Mutating a minibinder against a TPA1/OFD1 prolyl hydroxylase domain protein

The binder covered a mostly helical surface, where a proline and several aromatic side chains lay among polar and charged residues. That surface belonged to a prolyl 3,4-dihydroxylase TPA1/OFD1 N-terminal domain-containing protein from Morganellaceae, and the 63-residue binder laid two helices across it.

Target sequence: MSIKDLHAAFKNKGYVSFSIDEFFPEFSFFSDNFNSINDSEWSYIIKNRYGEHDFYLSENSMEEIEREKLLSFEDYNNGVFSFSFRRLPDNDRSGKITYFSAIKDIVGSEKFKSFLTSITGRKIKKMALLYLNRFDKGDFLTTHCDPGESFGIVINLTDNWNPNHGGLTVILDNERKFIVDTLVPYNLTTLIFDTSEKEIPHFVSMVTAESKKKRMALVVRYD

Starting binder: MTKKERIQEILDKFNKKNKVFLPKWAKIFEENGGGDQDLKDFASALKTALKVLKMQIQEVLDD

Co-folded model of the target and the binder:
């Protein structure tokens, strides 16, 4: 797809998907980089009826984390907005905050911002938020919208994902009744989506199998 | 796995990624005309690839 085609799709639907390596082949180097990050660096980010919190094994017992995950799963079963997955924020929790250095050189660059402006038609003031998501077996994110900032980008960084294992990004219509699109998180598959003008209801289906290669994505919000 | 074996695995994976990365850039050059800006963009992309490799090797050394 050309930039013109991506722009037309974003303007019409409020989102567009494509493979980022058609424009920035250097993203292909990152999946192995992030997959090697020590498990303890990843929070358990959990949303249940009592709120949304990041839990770390350095500060929380596994028993406490498992209890919060069980509550989120009960809410999932009851059709209530909930989630449980792993997150690596761009901060210096461990004193070893170099994980994002190389990828920030790309996603914070003027070239990349100009590329995004060409697709969205929106001027970018700053990169407002950056983190990695990782979905292990049993992890999920129920239907929601992401209001705030101007737009977001999700870049999948998972080699050899098996679509039978879930972790699919499913986009619904505004009434949250019908599927309008389903995106397999193949490596380098990228979604740009509106967060300010159009609602884009979506969920990530539960990951149902163990995998050596984790379902991972980079999430960036631009203002 | 020894540090030597871990580094060899990193290099092997880097070489495999290059077999996709370099032809995709050659296609970008052909489509865009291969001017000065295309060369600067490729140099920046290659710098990024090498930075990732360096970070992976450093992680092994720091372990």
């Amino acid at each position: 797809m050309s930039i013109k085609d991506l722009h037309a799709a974003f303007k019409n639907k409020g989102y567009v998907s494509f493979s980022i390596d058609e424009f920035f082949p250097e993203f292909s180097f990152f999946s192995d980089n992030f997959n090697s990050i020590n498990d303890s660096e990843w929070s358990y980010i959990i949303k249940n009826r009592y709120g949304e919190h990041d839990f770390y094994l350095s500060e929380n017992s596994m028993e406490e984390i498992e209890r919060e995950k069980l509550l989120s799963f009960e809410d999932y079963n009851n059709g209530v907005f909930s989630f449980s997955f792993r997150r690596l924020p761009d901060n210096d929790r461990s004193g070893k905050i170099t994980y994002f250095s190389a990828i920030k050189d790309i996603v914070g660059s003027e070239k990349f911002k100009s590329f995004l402006t060409s697709i969205t038609g929106r001027k970018i003031k700053k990169m407002a938020l950056l983190y990695l998501n990782r979905f292990d077996k049993g992890d999920f994110l129920t239907t929601h919208c992401d209001p705030g900032e101007s737009f977001g980008i999700v870049i999948n960084l998972t080699d050899n994902w098996n679509p039978n294992h879930g972790g699919l990004t499913v986009i619904l219509d505004n009434e949250r009744k019908f599927i309008v699109d389903t995106l397999v998180p193949y490596n380098l598959t990228t979604l740009i989506f509106d967060t300010s003008e159009k609602e884009i209801p979506h969920f990530v289906s539960m990951v149902t199998a163990e995998s050596k290669k984790k379902r991972m994505a980079l999430v960036v919000r631009y203002d | 796995m020894t540090k030597k074996e871990r580094i060899q695995e990193i290099l092997d994976k880097f070489n495999k990624k290059n077999k996709v990365f370099l032809p995709k850039w050659a296609k970008i050059f052909e489509e865009n005309g291969g001017g000065d800006q295309d060369l600067k963009d490729f140099a920046s992309a290659l710098k990024t690839a090498l930075k990732v490799l360096k970070m992976q090797i450093q992680e092994v050394l720091d372990d």

Every structure and binding effect here was predicted by a model, not measured. Each variant was built on the baseline, the best design so far.

The first variant combined F21V, K24E, I28K and D41S. Binder Phe21 had rested on target Pro25, Glu26 and Phe29, and binder Ile28 on the same proline, while binder Lys24 and Asp41 formed salt bridges to target Asp21 and Lys111. Predicted binding was far weaker. The model could not place the binder reliably, perhaps because packing and charge pairing were lost together.

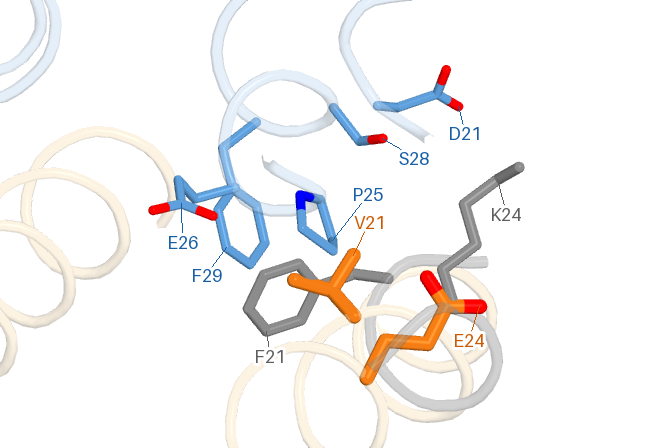
F21V and K24E near target Asp21, Pro25 and Phe29, with old side chains gray, new ones orange and target residues blue. These views use one predicted model apiece and draw its polar contacts as dashes; the text counts only contacts that most of the models share.

Next came A45R, T48V, V52T and E59T on the second helix. The original residues had contacted, respectively, target Glu26; Phe30 and Ile106; Phe29, Phe30 and Asn33; and Ser36. Computed binding fell sharply, leaving no dependable pose. A hydroxyl against the phenylalanines or a bulky arginine could have been responsible.

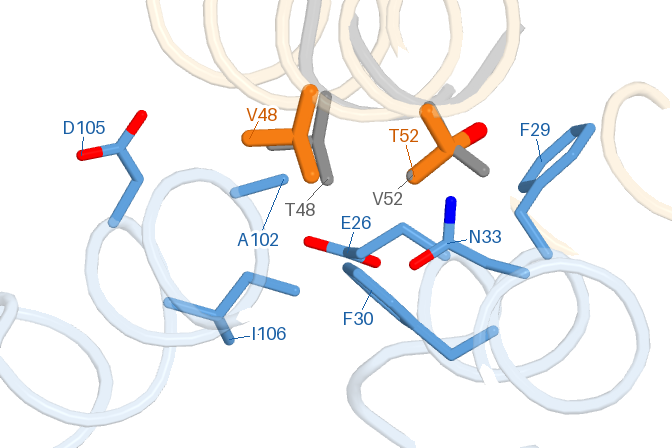
V52T and T48V beside target Phe29, Phe30 and Ile106.

D41N alone neutralized the binder aspartate paired with target Lys111. By the model, this variant was less likely to bind. The asparagine still touched the lysine but formed no salt bridge, suggesting that the charge itself mattered.

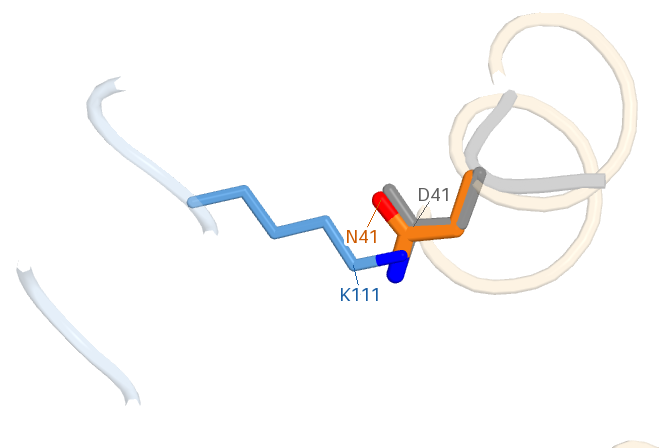
D41N beside target Lys111.

K13N, I28W, A45R and T48K followed. Binder Lys13 had been near the like-charged target Lys213, and the other three had touched target Pro25, Glu26, Phe30 and Ile106. Predicted binding dropped steeply. No clear placement emerged, and three enlarged side chains may have crowded the interface.

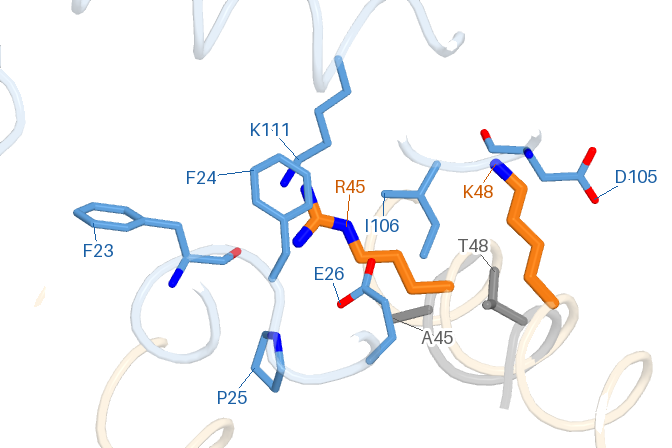
T48K and A45R, laid onto the earlier pose, near target Glu26, Asp105 and Ile106.

K13L and K24R replaced that same binder lysine and the one paired with target Asp21. Computed binding went down. The leucine grazed target Asp32 and the arginine kept the salt bridge, while binder Lys51 lost target Ser101 and contacts around target Asn33 shifted. These changes gave no clear explanation.

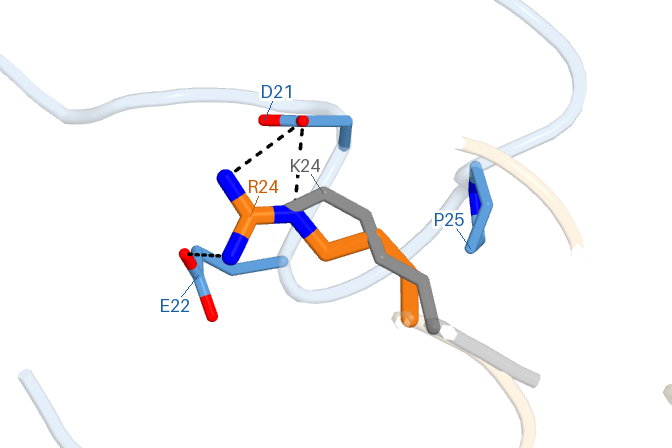
K24R with target Asp21, Glu22 and Pro25.

M55I changed a second-helix methionine lying against target Tyr99. Predicted binding was stronger, and this became the baseline. The isoleucine reached target Ile97 and Thr98 as well, and binder Val52 and Gln56 joined it on the tyrosine. The stiffer, branched side chain probably packed more snugly, outweighing some lost polar contacts.

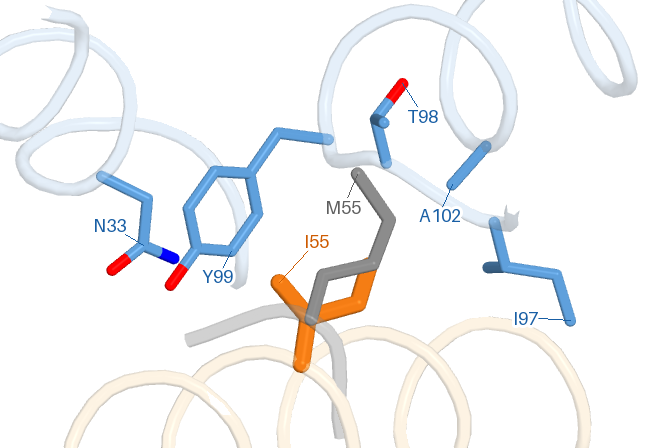
M55I against target Ile97, Thr98 and Tyr99.

Among N18L, P23K, T48V and K54G, only binder Thr48 had sat firmly in the interface, on target Glu26, Phe30 and Ile106; binder Asn18 just brushed target Phe29. Computed binding went up, and all four were kept. The valine retained target Phe30 and Ile106, suitably nonpolar partners. Removing the proline may also have steadied the first helix, but neither effect was isolated.

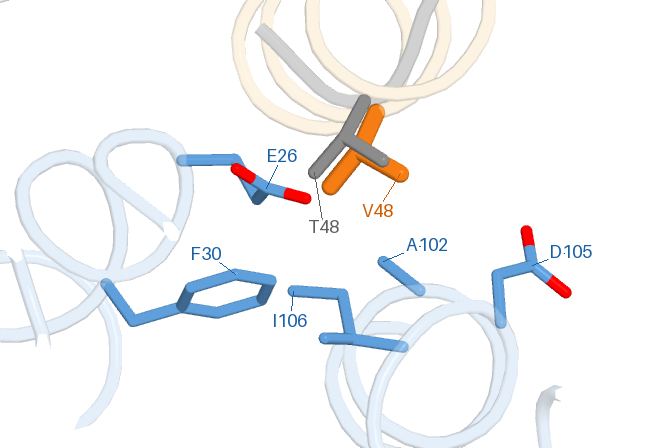
T48V beside target Phe30 and Ile106.

K13Q and A49F altered a lysine now without a regular partner and an alanine lying against target Phe29. The model judged the variant much less likely to bind and found no convincing pose. There was probably too little room for a ring at binder position 49.

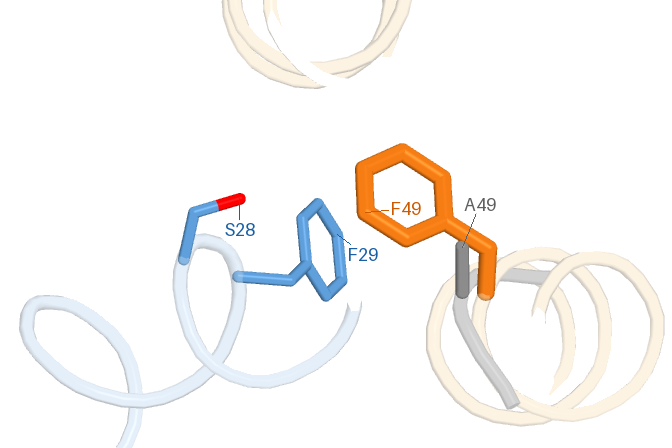
A49F beside target Ser28 and Phe29.

I28K, D41E, K51A and I55V were tried together. Binder Lys51 had touched target Ser101 and Ala102 and paired with Asp105, while the others had met target Pro25, Lys111, Thr98 and Tyr99. Predicted binding was much weaker. The placement became uncertain, plausibly because both helices gave up useful contacts.

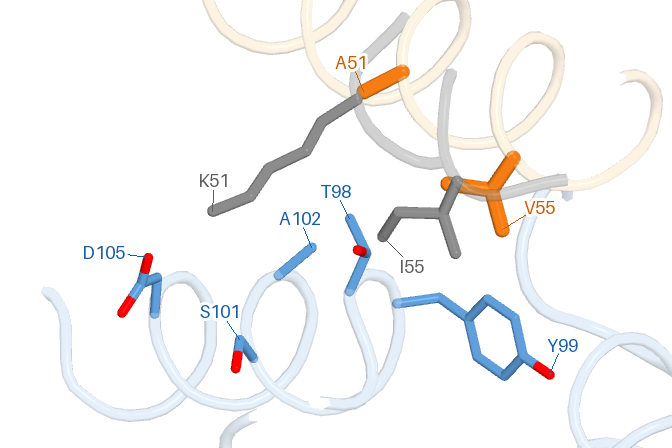
I55V and K51A near target Tyr99, Ser101 and Asp105.

L18S and A45R replaced a leucine skimming target Phe29 and the alanine against target Glu26. Computed binding fell a long way. Yet the arginine formed a salt bridge with that glutamate and a hydrogen bond to the backbone of target Phe23. It also approached the positive target Lys111, and binder Trp25 left target Pro25, which may have cost more.

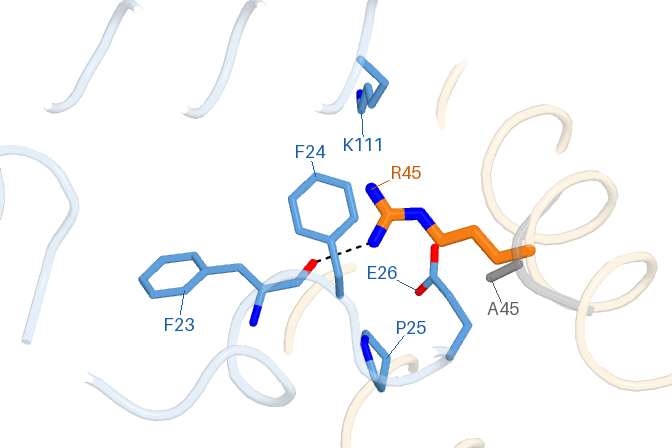
A45R among target Phe23, Glu26 and Lys111.

W25M and A45N changed the binder residues resting on target Pro25 and Glu26. This variant was far less likely to bind, by the model, and had no reliable pose. Either losing the broad ring or enlarging the alanine could have unsettled the fit.

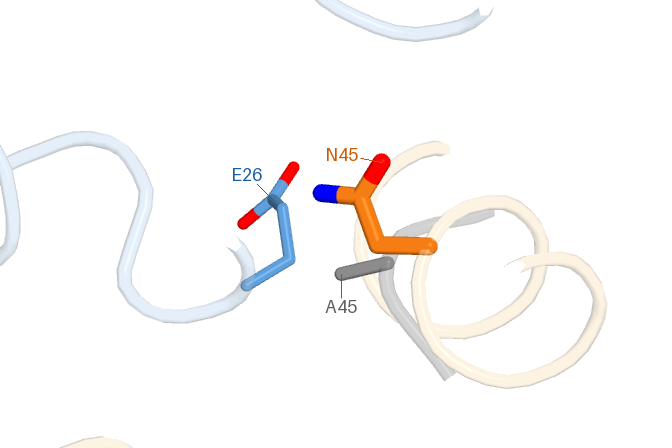
A45N, laid onto the earlier pose, beside target Glu26.

Then came K13R, F14I, K51N and Q56I. Binder Lys13 had been free, while the other three had engaged target Phe29; Ser101, Ala102 and Asp105; and Asn33 and Tyr99. Predicted binding weakened greatly. The arginine paired with target Asp32, but binder Ile14 hardly reached the target, Asn51 disengaged and Ile56 could not hydrogen-bond. One new salt bridge apparently could not cover those losses.

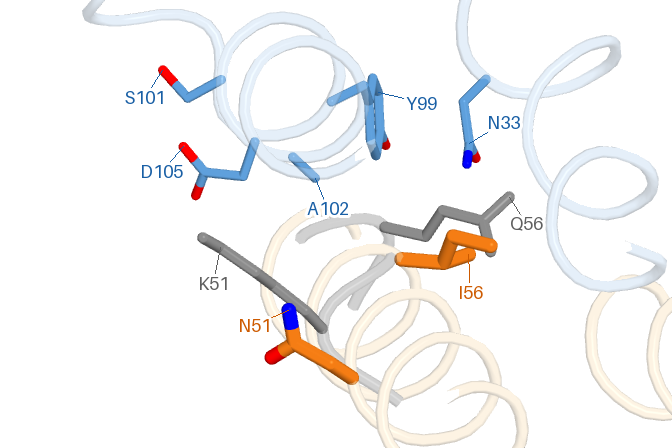
Q56I and K51N near target Asn33, Ser101 and Asp105.

A45R was then made alone, again replacing the alanine against target Glu26. Computed binding went down sharply. The arginine made the same salt bridge and backbone hydrogen bond as before, but binder Ile28 came off target Pro25. This isolated the arginine as costly, probably because its bulk disturbed the neighboring packing.

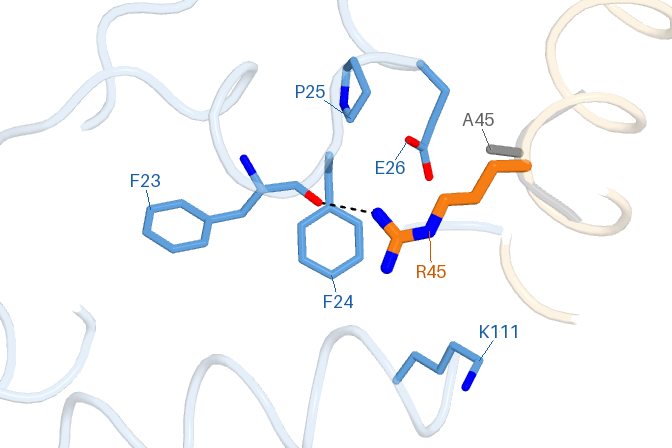
A45R with target Phe23, Pro25 and Glu26.

F29I and S44A changed the binder's own Phe29 and Ser44, neither in regular contact with the target. The model found this variant more likely to bind, and both were carried forward. The new residues also stayed off the target, though binder Ile28 gained target Phe23. Better internal packing or alanine's preference for helices may have helped indirectly.

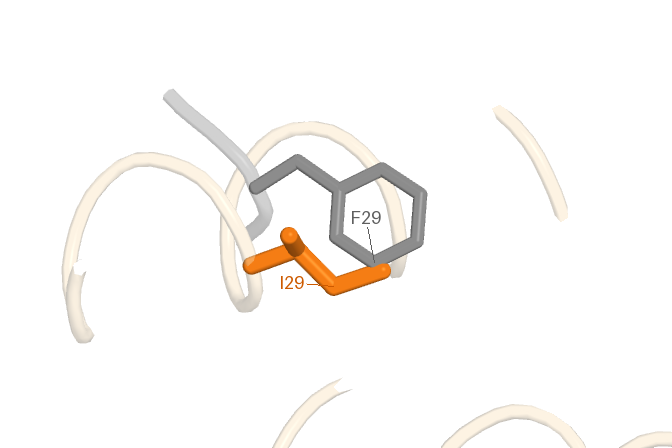
F29I on the binder, with no target residue close enough to draw.

K13E, N15D and K47R likewise involved residues without lasting target contacts. Predicted binding was stronger, giving a new baseline. Binder Lys17 gained a hydrogen bond to the backbone of target Ser31, and binder Lys24 a salt bridge to target Glu22. The new glutamate sat near the like-charged target Asp159, so the benefit was presumably indirect.

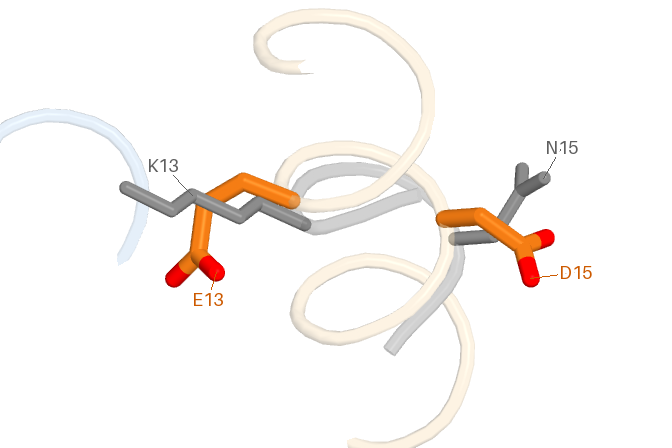
K13E and N15D, with no target residue close enough to draw.

K17N and A49Y replaced two residues touching target Phe29; the lysine had also hydrogen-bonded to the target backbone at Ser28 and Ser31. Computed binding dropped heavily, with no trustworthy pose. Asparagine may have been too short for those bonds, and tyrosine too large for the alanine's space.

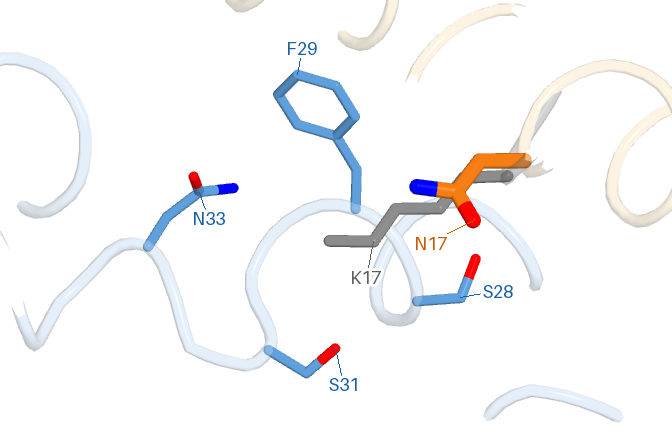
K17N near target Ser28, Phe29 and Ser31.

K17L, K51S and V52L changed that binder lysine, the one paired with target Asp105, and the valine on target Phe29 and Phe30. Predicted binding was far weaker. Both leucines found aromatic contacts, with binder Leu52 adding target Tyr99, but the serine had no steady partner. The extra packing seemingly could not replace the lysines' polar bonds.

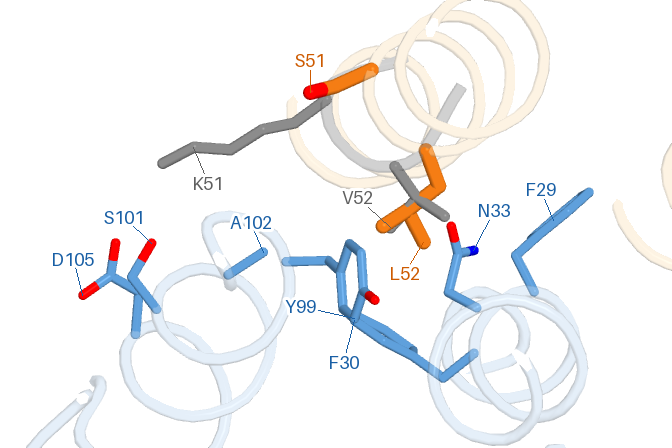
V52L and K51S near target Phe30, Tyr99 and Asp105.

F21I and V48M replaced the ring spanning target Pro25, Glu26 and Phe29 and the valine on target Phe30 and Ile106. By the model, binding became much less likely. The isoleucine lost target Glu26, the methionine added target Ala102, and binder Lys17, Trp25 and Lys51 lost hydrogen bonds, suggesting that the helices had shifted.

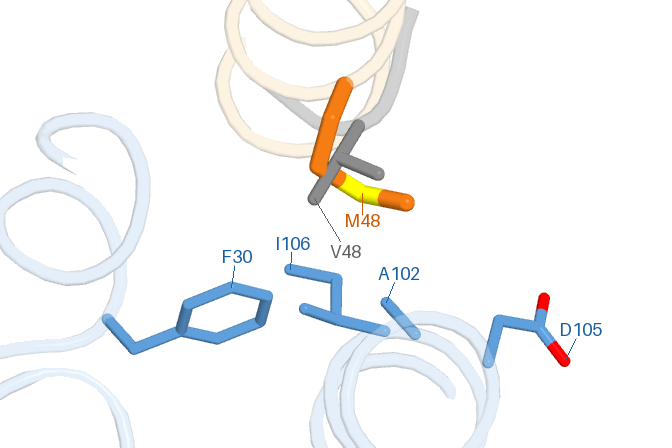
V48M beside target Phe30, Ala102 and Ile106.

The best design was the baseline carrying K13E, N15D, N18L, P23K, F29I, S44A, K47R, T48V, K54G and M55I. Its predicted binding was far stronger than the starting binder's, with a confidently modelled interface.

Final binder: MTKKERIQEILDEFDKKLKVFLKKWAKIIEENGGGDQDLKDFAAALRVALKVLGIQIQEVLDD

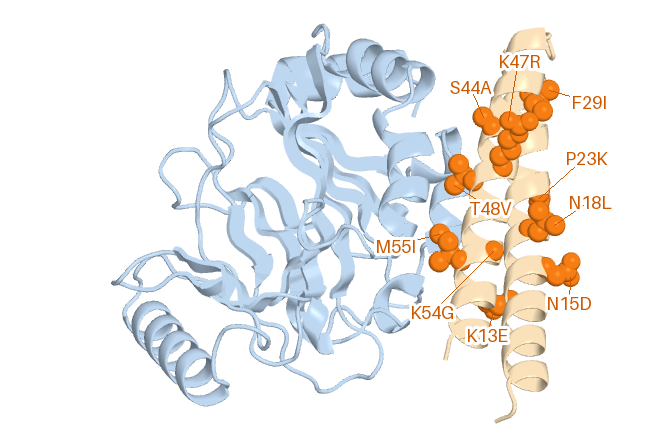
The final complex, with the target pale blue, the binder pale orange and side chains that differ from the start as orange spheres.

Overall, the predictions favored close nonpolar packing bordered by complementary charges. On the binder's first helix, that meant aromatic Phe14, Phe21 and Trp25, with Ile28, covering target Pro25 and Phe29. On the second, it meant alanines at 45 and 49 and compact branched residues at 48, 52 and 55, the latter group facing target Phe30, Ile106 and Tyr99. Around these, binder Lys17 reached the target backbone, while binder Lys24, Asp41 and Lys51 paired with target Asp21 and Glu22, Lys111, and Asp105, respectively.

Single mutations gave the firmest advice: the model preferred isoleucine to methionine at binder position 55, aspartate to asparagine at 41, and alanine to arginine at 45, despite the arginine's added bonds. Combined mutations argued, less certainly, against rings at 49, smaller replacements for the interface aromatics, and removing the lysines at 17 and 51.